Side-chain swaps in an antibody Fv against a 4-fold beta flower protein

Target sequence: MRGVYDRKGEQFAYLQGDKLFTIEGEPTGYLRGEYIVDLQDNRVWRLVGDGLHSLDGSETIGYIGPETQLDYDY

Starting Fv: VH: QVQLQESGPGLVKPSETLSLTCAVSGYSDLDKYNKGWIRQPPGKGLEWIGSIFYNGNTLYNPSLKSRVTISVDTSKNQFSLKLSSVTAADTAVYYCAGSENDIFEFDNWGQGTLVTVSS VL: QSVLTQPPSVSAAPGQKVTISCSGSSSITPLDRVSWYQQLPGTAPKLLIYDNNKRPSGIPDRFSGSKSGTSATLGITGLQTGDEADYYCGTADNYFNAVFGGGTKLEIK

This is the structural model for those sequences.
Amino acid sequence: MRGVYDRKGEQFAYLQGDKLFTIEGEPTGYLRGEYIVDLQDNRVWRLVGDGLHSLDGSETIGYIGPETQLDYDY
Amino acid sequence: QVQLQESGPGLVKPSETLSLTCAVSGYSDLDKYNKGWIRQPPGKGLEWIGSIFYNGNTLYNPSLKSRVTISVDTSKNQFSLKLSSVTAADTAVYYCAGSENDIFEFDNWGQGTLVTVSS
Amino acid sequence: QSVLTQPPSVSAAPGQKVTISCSGSSSITPLDRVSWYQQLPGTAPKLLIYDNNKRPSGIPDRFSGSKSGTSATLGITGLQTGDEADYYCGTADNYFNAVFGGGTKLEIK
Repeated sequence: MRGVYDRKGEQFAYLQGDKLFTIEGEPTGYLRGEYIVDLQDNRVWRLVGDGLHSLDGSETIGYIGPETQLDYDY
Repeated sequence: QVQLQESGPGLVKPSETLSLTCAVSGYSDLDKYNKGWIRQPPGKGLEWIGSIFYNGNTLYNPSLKSRVTISVDTSKNQFSLKLSSVTAADTAVYYCAGSENDIFEFDNWGQGTLVTVSS
Repeated sequence: QSVLTQPPSVSAAPGQKVTISCSGSSSITPLDRVSWYQQLPGTAPKLLIYDNNKRPSGIPDRFSGSKSGTSATLGITGLQTGDEADYYCGTADNYFNAVFGGGTKLEIK
């Protein structure tokens, strides 16, 4: 499992496999190749390595953190 | 007002581990402070070593990642750097720094400490 | 390794103005949220500019920042002998690592 963080280093989501979840555990999207997509497969962000960017490349959104142990089931 | 101060040995032998601590005072906002280590070899530019964030998550410079550990001790309001297997190329002034608004906009710096790697 | 390119040095006379450039390589697209640091001789760096063009409290408005494309610029007007220092740009690369430019030495003649 990998946390997803904004530019302040605050976690706002996580990836479990190719599935993206809110902090509350609600499905909200997928990792598809070099893109994050929403539940309707619309592209939302572009991924370069672990860096997240707006689709047009004008903004850096945040980053995907390292693989960690699974979070506690809360 | 946040203040940062580096401490640790100024001389380290080759192949050993460089170990530094940064003491943080004025820490009412410490949990929102992103904490970083930056070094500067004598006469050269700044090099980011790594950072540790609000939830203890870390980012490391890829060129140093295999040798670097950054950790925090919240009970002492301190964070630390360990750099293993040092060589003469690791001789530098080491700075700790903090970032309030963006992960890499370092708005507060310690005074720096020179660490020399020599036999 | 630095992927931000700065000129090694610039010089100007007191009272004049100078610009210092900072150019990103292909691993820095976009060039976003650029910061600038002043390092006076023998001291720690100090943040001059953040978020491309914003000044922290206490930084006079004769220091300015801008960006265009893959390039950023620090402008300094009304140069004083106390401005003689090394200046560094900083940002995140595409892989979300902090990177600094190689530094520019400003000489006041």

The target is a 4-fold beta flower domain-containing protein from Chloroflexota, possibly just one domain of it. The site combines target Y5 and the D6–E10 loop with strand residues V48, G51, H53, G62 and Y63 and loop residues G49, G57–T60, G65 and P66. The Fv meets it through all three VH CDRs, CDR-L1 and CDR-L3.

All structures and binding effects here are computed and would need confirming by experiment. Each variant is compared with the reference, the best design so far, which is initially the starting Fv. Residues are numbered sequentially along each chain.

1. With VL D32→S in CDR-L1, predicted binding is weaker. The aspartate hydrogen-bonds to the backbone of target T60, whereas serine only grazes that residue, probably because it is too short. New packing between VH F53 and target G9 does not compensate.

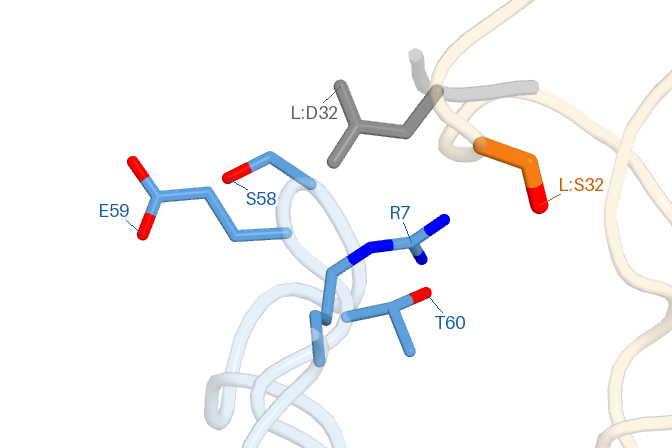
VL D32→S beside target R7 and S58–T60, with the old side chain gray, the new one orange and target residues blue. Throughout, dashed lines are the polar contacts of just the one model drawn; only those that persist from model to model count as bonds in the text.

2. VL D32→Y is predicted to destabilize the complex severely. No reliable binding pose emerges, so new contacts cannot be read. A bulky ring plausibly fits poorly where a small carboxylate meets the target T60 backbone.

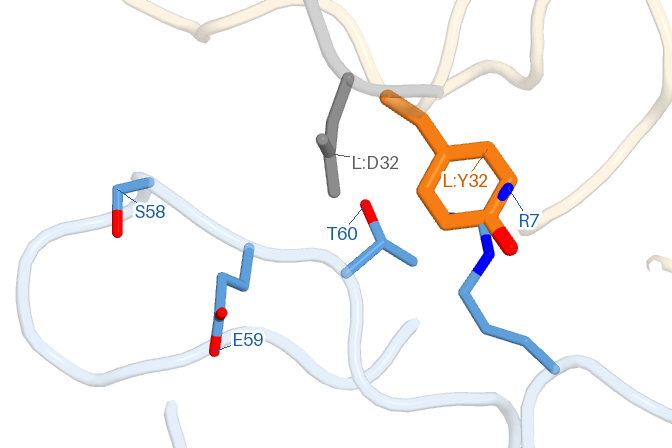
VL D32→Y laid onto the reference pose, with target R7 and S58–T60.

3. Predicted binding is much weaker with VH D102→S in CDR-H3. The aspartate lies against target R7 and forms a salt bridge with it. Serine remains polar but has no charge to offer the arginine, and the model cannot place this Fv with confidence.

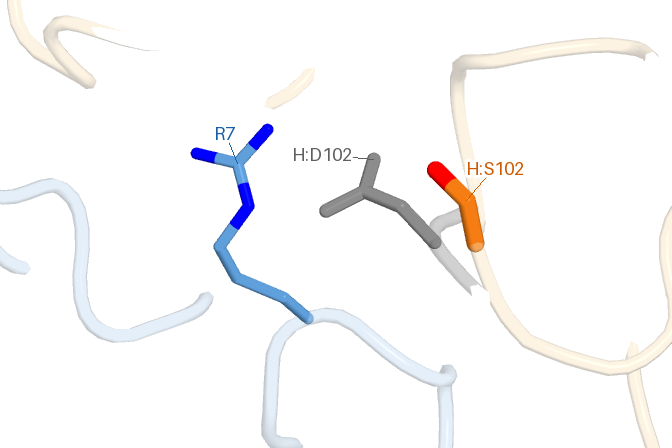
VH D102→S superimposed on the reference pose, next to target R7.

4. VH D102→Y is predicted to be strongly deleterious. An aromatic ring can in principle stack against an arginine, but here the pose becomes uncertain. Stacking seems no substitute for the salt bridge to target R7.

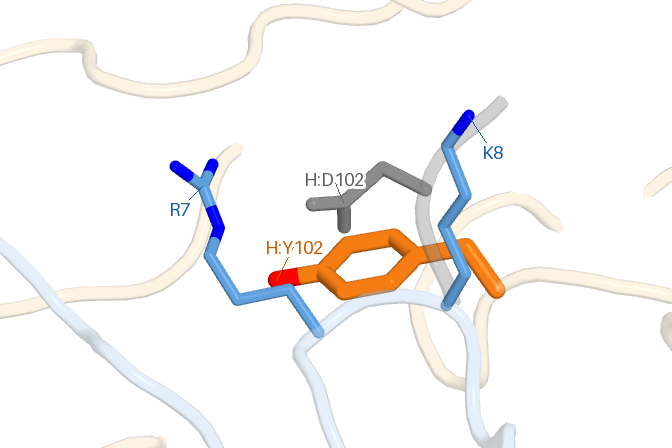
VH D102→Y with target R7 and K8.

5. VL A92→S in CDR-L3 is predicted to be neutral. Alanine only brushes target R7, while the serine hydroxyl hydrogen-bonds to it. Meanwhile, VH N57 moves its hydrogen bond from target Y63 to Y5. A new hydrogen bond need not bring a net gain, since polar groups give up water to form it. The reference keeps alanine.

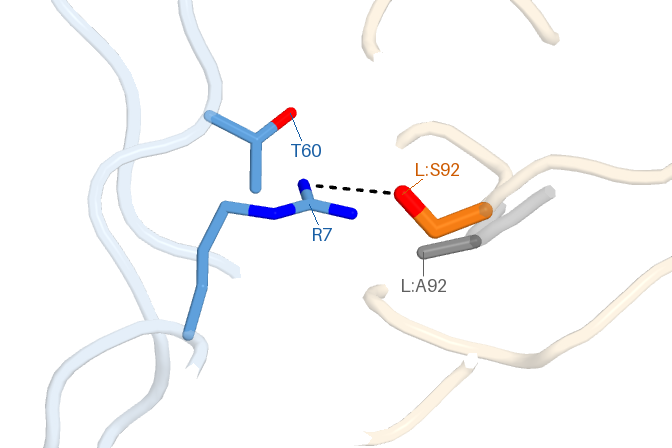
VL A92→S near target R7 and T60.

6. The modelled interface deteriorates sharply with VH D102→I, and again no dependable pose is found. Isoleucine could in principle rest against the aliphatic stem of target R7, but it cannot pair with the charged tip as aspartate does.

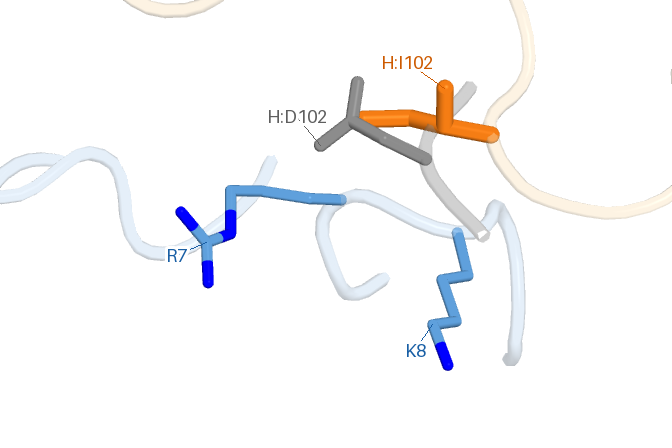
VH D102→I alongside target R7 and K8.

7. VL T29→S in CDR-L1 leaves predicted binding essentially unchanged. Threonine has no consistent contact with the target, and serine just skims target G57. VH F53 gains packing against target G9, to no evident effect. This position appears peripheral, and the swap is not kept.

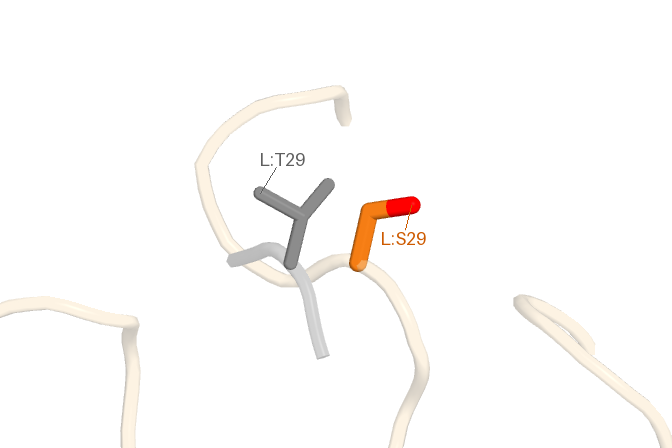
VL T29→S, with no target residue near enough to be drawn.

8. VH L59→Y in CDR-H2 is predicted to weaken binding. Leucine rests against target Y63, but tyrosine makes only glancing contact with target D50. VH Y54 gains packing and a hydrogen bond at target G9, and VL F96 reaches target G51. However, VH N34 loses its hydrogen bond to the target K8 backbone, and VH N57 its bond to target Y63. The larger ring may shift the Fv away from these partners.

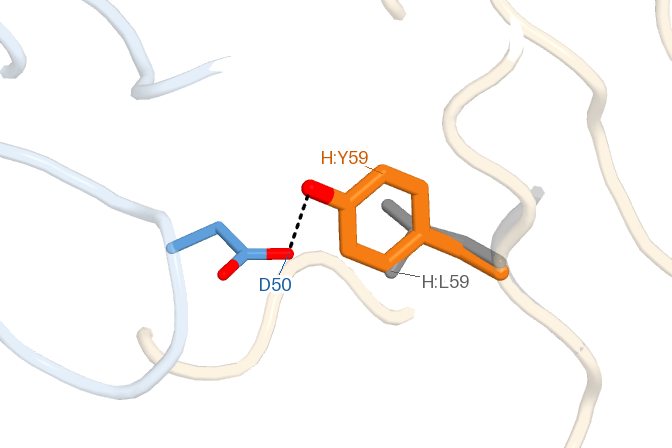
VH L59→Y and target D50, with the reference Fv laid onto the variant's pose.

9. VL R33→G in CDR-L1 is predicted to be deleterious. The arginine sits close to target R7, so removing it should relieve like-charge repulsion. Yet it also packs against R7, which glycine hardly contacts. VH N55, N57 and F104 gain packing, but the hydrogen bonds from VH N34 and N57 disappear, as does the VH L59 contact with target Y63. Lost packing and a more flexible loop may outweigh the electrostatic relief.

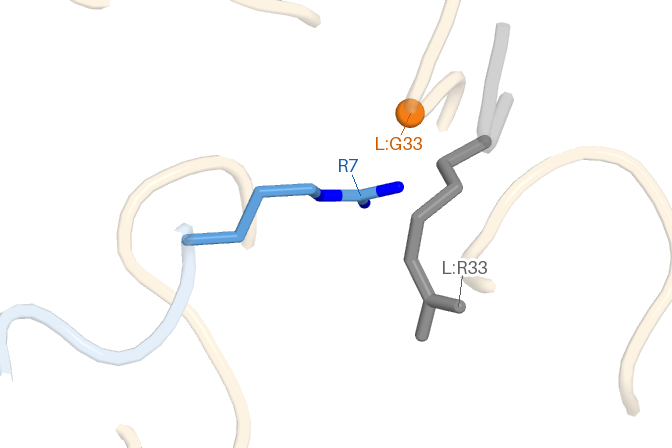
VL R33→G next to target R7.

10. VH D102→T is predicted to weaken binding greatly. Threonine is near aspartate in size, yet it too yields no trustworthy pose. Small polar, aromatic and aliphatic replacements all fare alike, which points to the negative charge facing target R7 as the feature that matters.

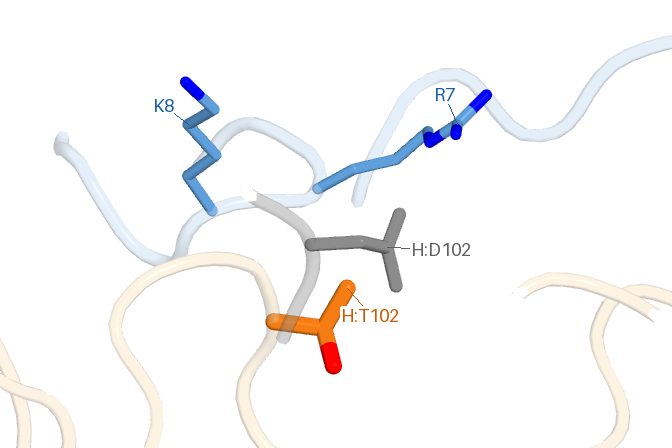
VH D102→T beside target R7 and K8.

11. With VH L59→V, the modelled interface improves. Valine gives up leucine's packing against target Y63 and makes no steady target contact, while VH N57 gains a hydrogen bond to target Y5. The contacts do not fully explain the gain. Taken with the tyrosine result, it suggests that a smaller side chain lets CDR-H2 settle better. This variant becomes the reference.

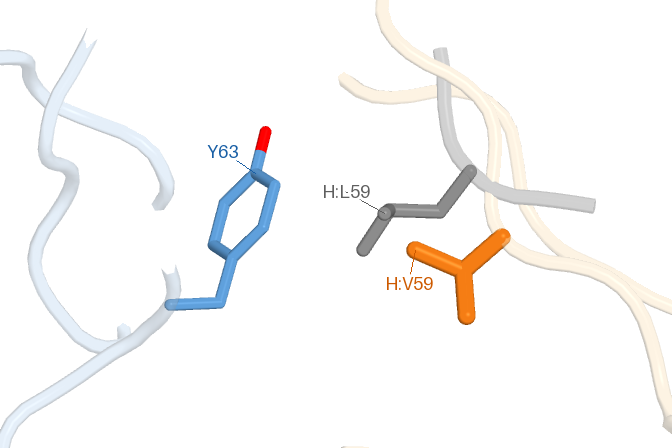
VH L59→V with target Y63.

12. VH Y54→R in CDR-H2 is predicted to strengthen binding. In the reference, tyrosine lies against target G9 and E10. Arginine packs along target K8 and G9, hydrogen-bonds to the K8 backbone and forms a salt bridge with E10. Its length and charge appear well suited to a loop offering both backbone carbonyls and an acid. VH N55 gains a hydrogen bond to target Y63 and VH I103 gains packing on target R7 and K8, although VH N57 loses its bond to target Y5. The reference now carries VH Y54→R/L59→V.

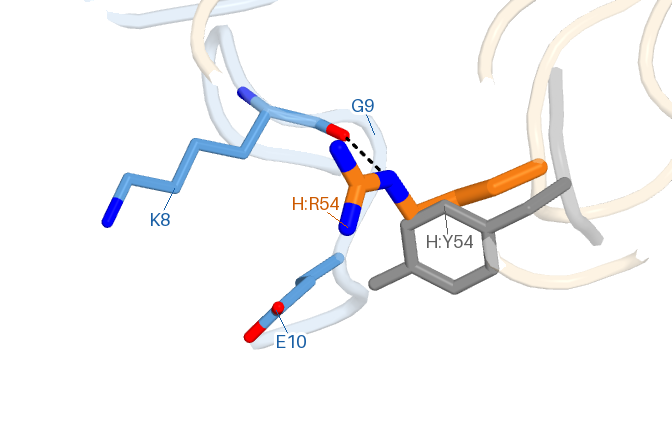
VH Y54→R at target K8, G9 and E10.

13. For VL D32→E, predicted binding is far weaker. In the current reference, aspartate forms a salt bridge with target R7, leans against E59 and hydrogen-bonds to the T60 backbone. Glutamate keeps the R7 and E59 contacts but loses the backbone bond. VL N94 shifts its packing from target V48 to H53, and VH I103 loses contact with target G9. Charge alone is evidently insufficient: as with serine and tyrosine, the likely problem is losing aspartate's precise fit to T60.

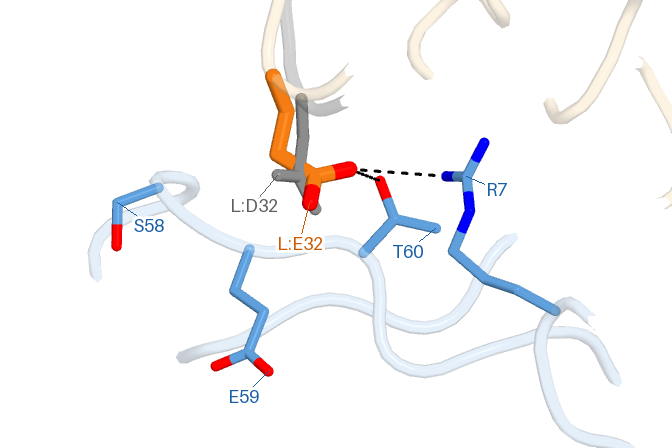
VL D32→E with target R7 and S58–T60.

14. VH N57→M in CDR-H2 is predicted to destabilize the complex substantially. Asparagine nestles against target Y5 and Y63 and hydrogen-bonds to Y63. Methionine still touches Y63 and extends to target G65 and P66, but loses the hydrogen bond and the Y5 contact. VL D32 gains contacts with target T60, while VH I103 slips off target G9. Nonpolar reach seems a poor trade for a compact amide beside these tyrosines.

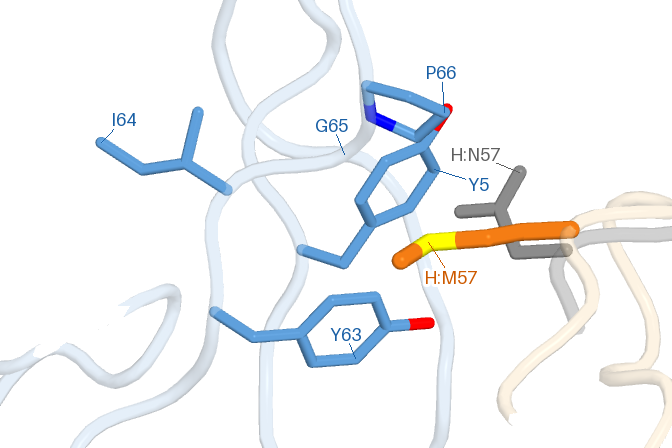
VH N57→M among target Y5 and Y63–P66.

15. The modelled interface deteriorates markedly with VL F96→Y in CDR-L3. Phenylalanine sits against target T60 and Y63, whereas tyrosine retains only Y63. VH D102 and I103 lose their packing against target R7, and VH N57 loses its hydrogen bond to Y63. Gains elsewhere, including a salt bridge from VL D51 to target R7, do not offset this. The added hydroxyl may be hard to accommodate, unsettling the neighboring loops.

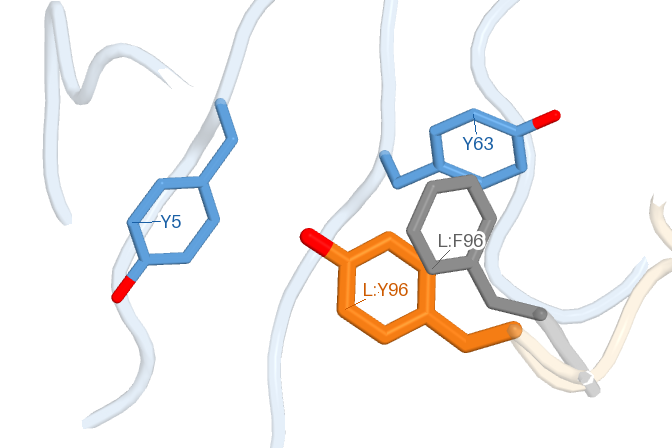
VL F96→Y near target Y5 and Y63, with the reference Fv laid onto the variant's pose.

The best design overall is variant 12, carrying VH Y54→R/L59→V. Its predicted binding is much stronger than that of the starting Fv, and its interface is modelled with confidence.

Final Fv: VH: QVQLQESGPGLVKPSETLSLTCAVSGYSDLDKYNKGWIRQPPGKGLEWIGSIFRNGNTVYNPSLKSRVTISVDTSKNQFSLKLSSVTAADTAVYYCAGSENDIFEFDNWGQGTLVTVSS VL: QSVLTQPPSVSAAPGQKVTISCSGSSSITPLDRVSWYQQLPGTAPKLLIYDNNKRPSGIPDRFSGSKSGTSATLGITGLQTGDEADYYCGTADNYFNAVFGGGTKLEIK

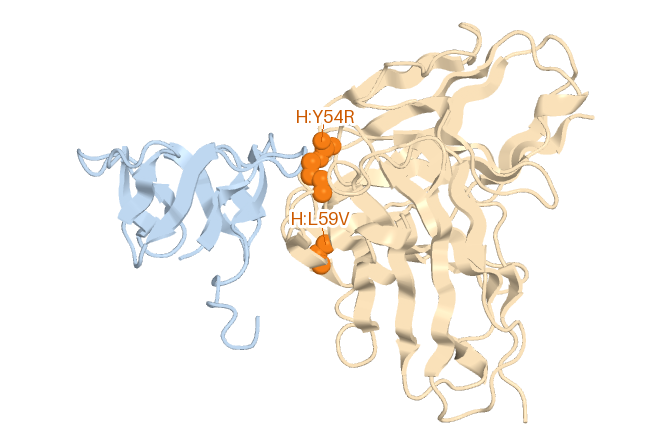
The whole final complex, with the target pale blue, the Fv pale orange and the side chains changed from the start as orange spheres.

The predictions favor a binder that grips the target R7–E10 loop with complementary charges and backbone hydrogen bonds. Target R7 calls for aspartate at VH 102, beside VH I103, which pairs with the R7 backbone and covers R7–G9. Arginine at VH 54 serves target E10 and the K8 backbone, which VH N34 also binds. At VL 32, aspartate is preferred, apparently because it reaches both target R7 and the T60 backbone.

Around target Y5 and Y63, the models favor a compact amide at VH 57 and the small valine at VH 59, with phenylalanine at VL 96 against T60 and Y63. VH F53 and N55 add contacts with Y63, and VL N94 and Y95 cover target V48, G49 and H53, though these positions are untested. Serine at VL 29 or 92 makes little predicted difference.

The predictions argue against uncharged residues at VH 102, even a conservative lengthening at VL 32, bulk at VH 59, methionine at VH 57 and a hydroxyl on VL F96. They also discourage cutting VL R33 back to glycine, despite its closeness to another positive charge.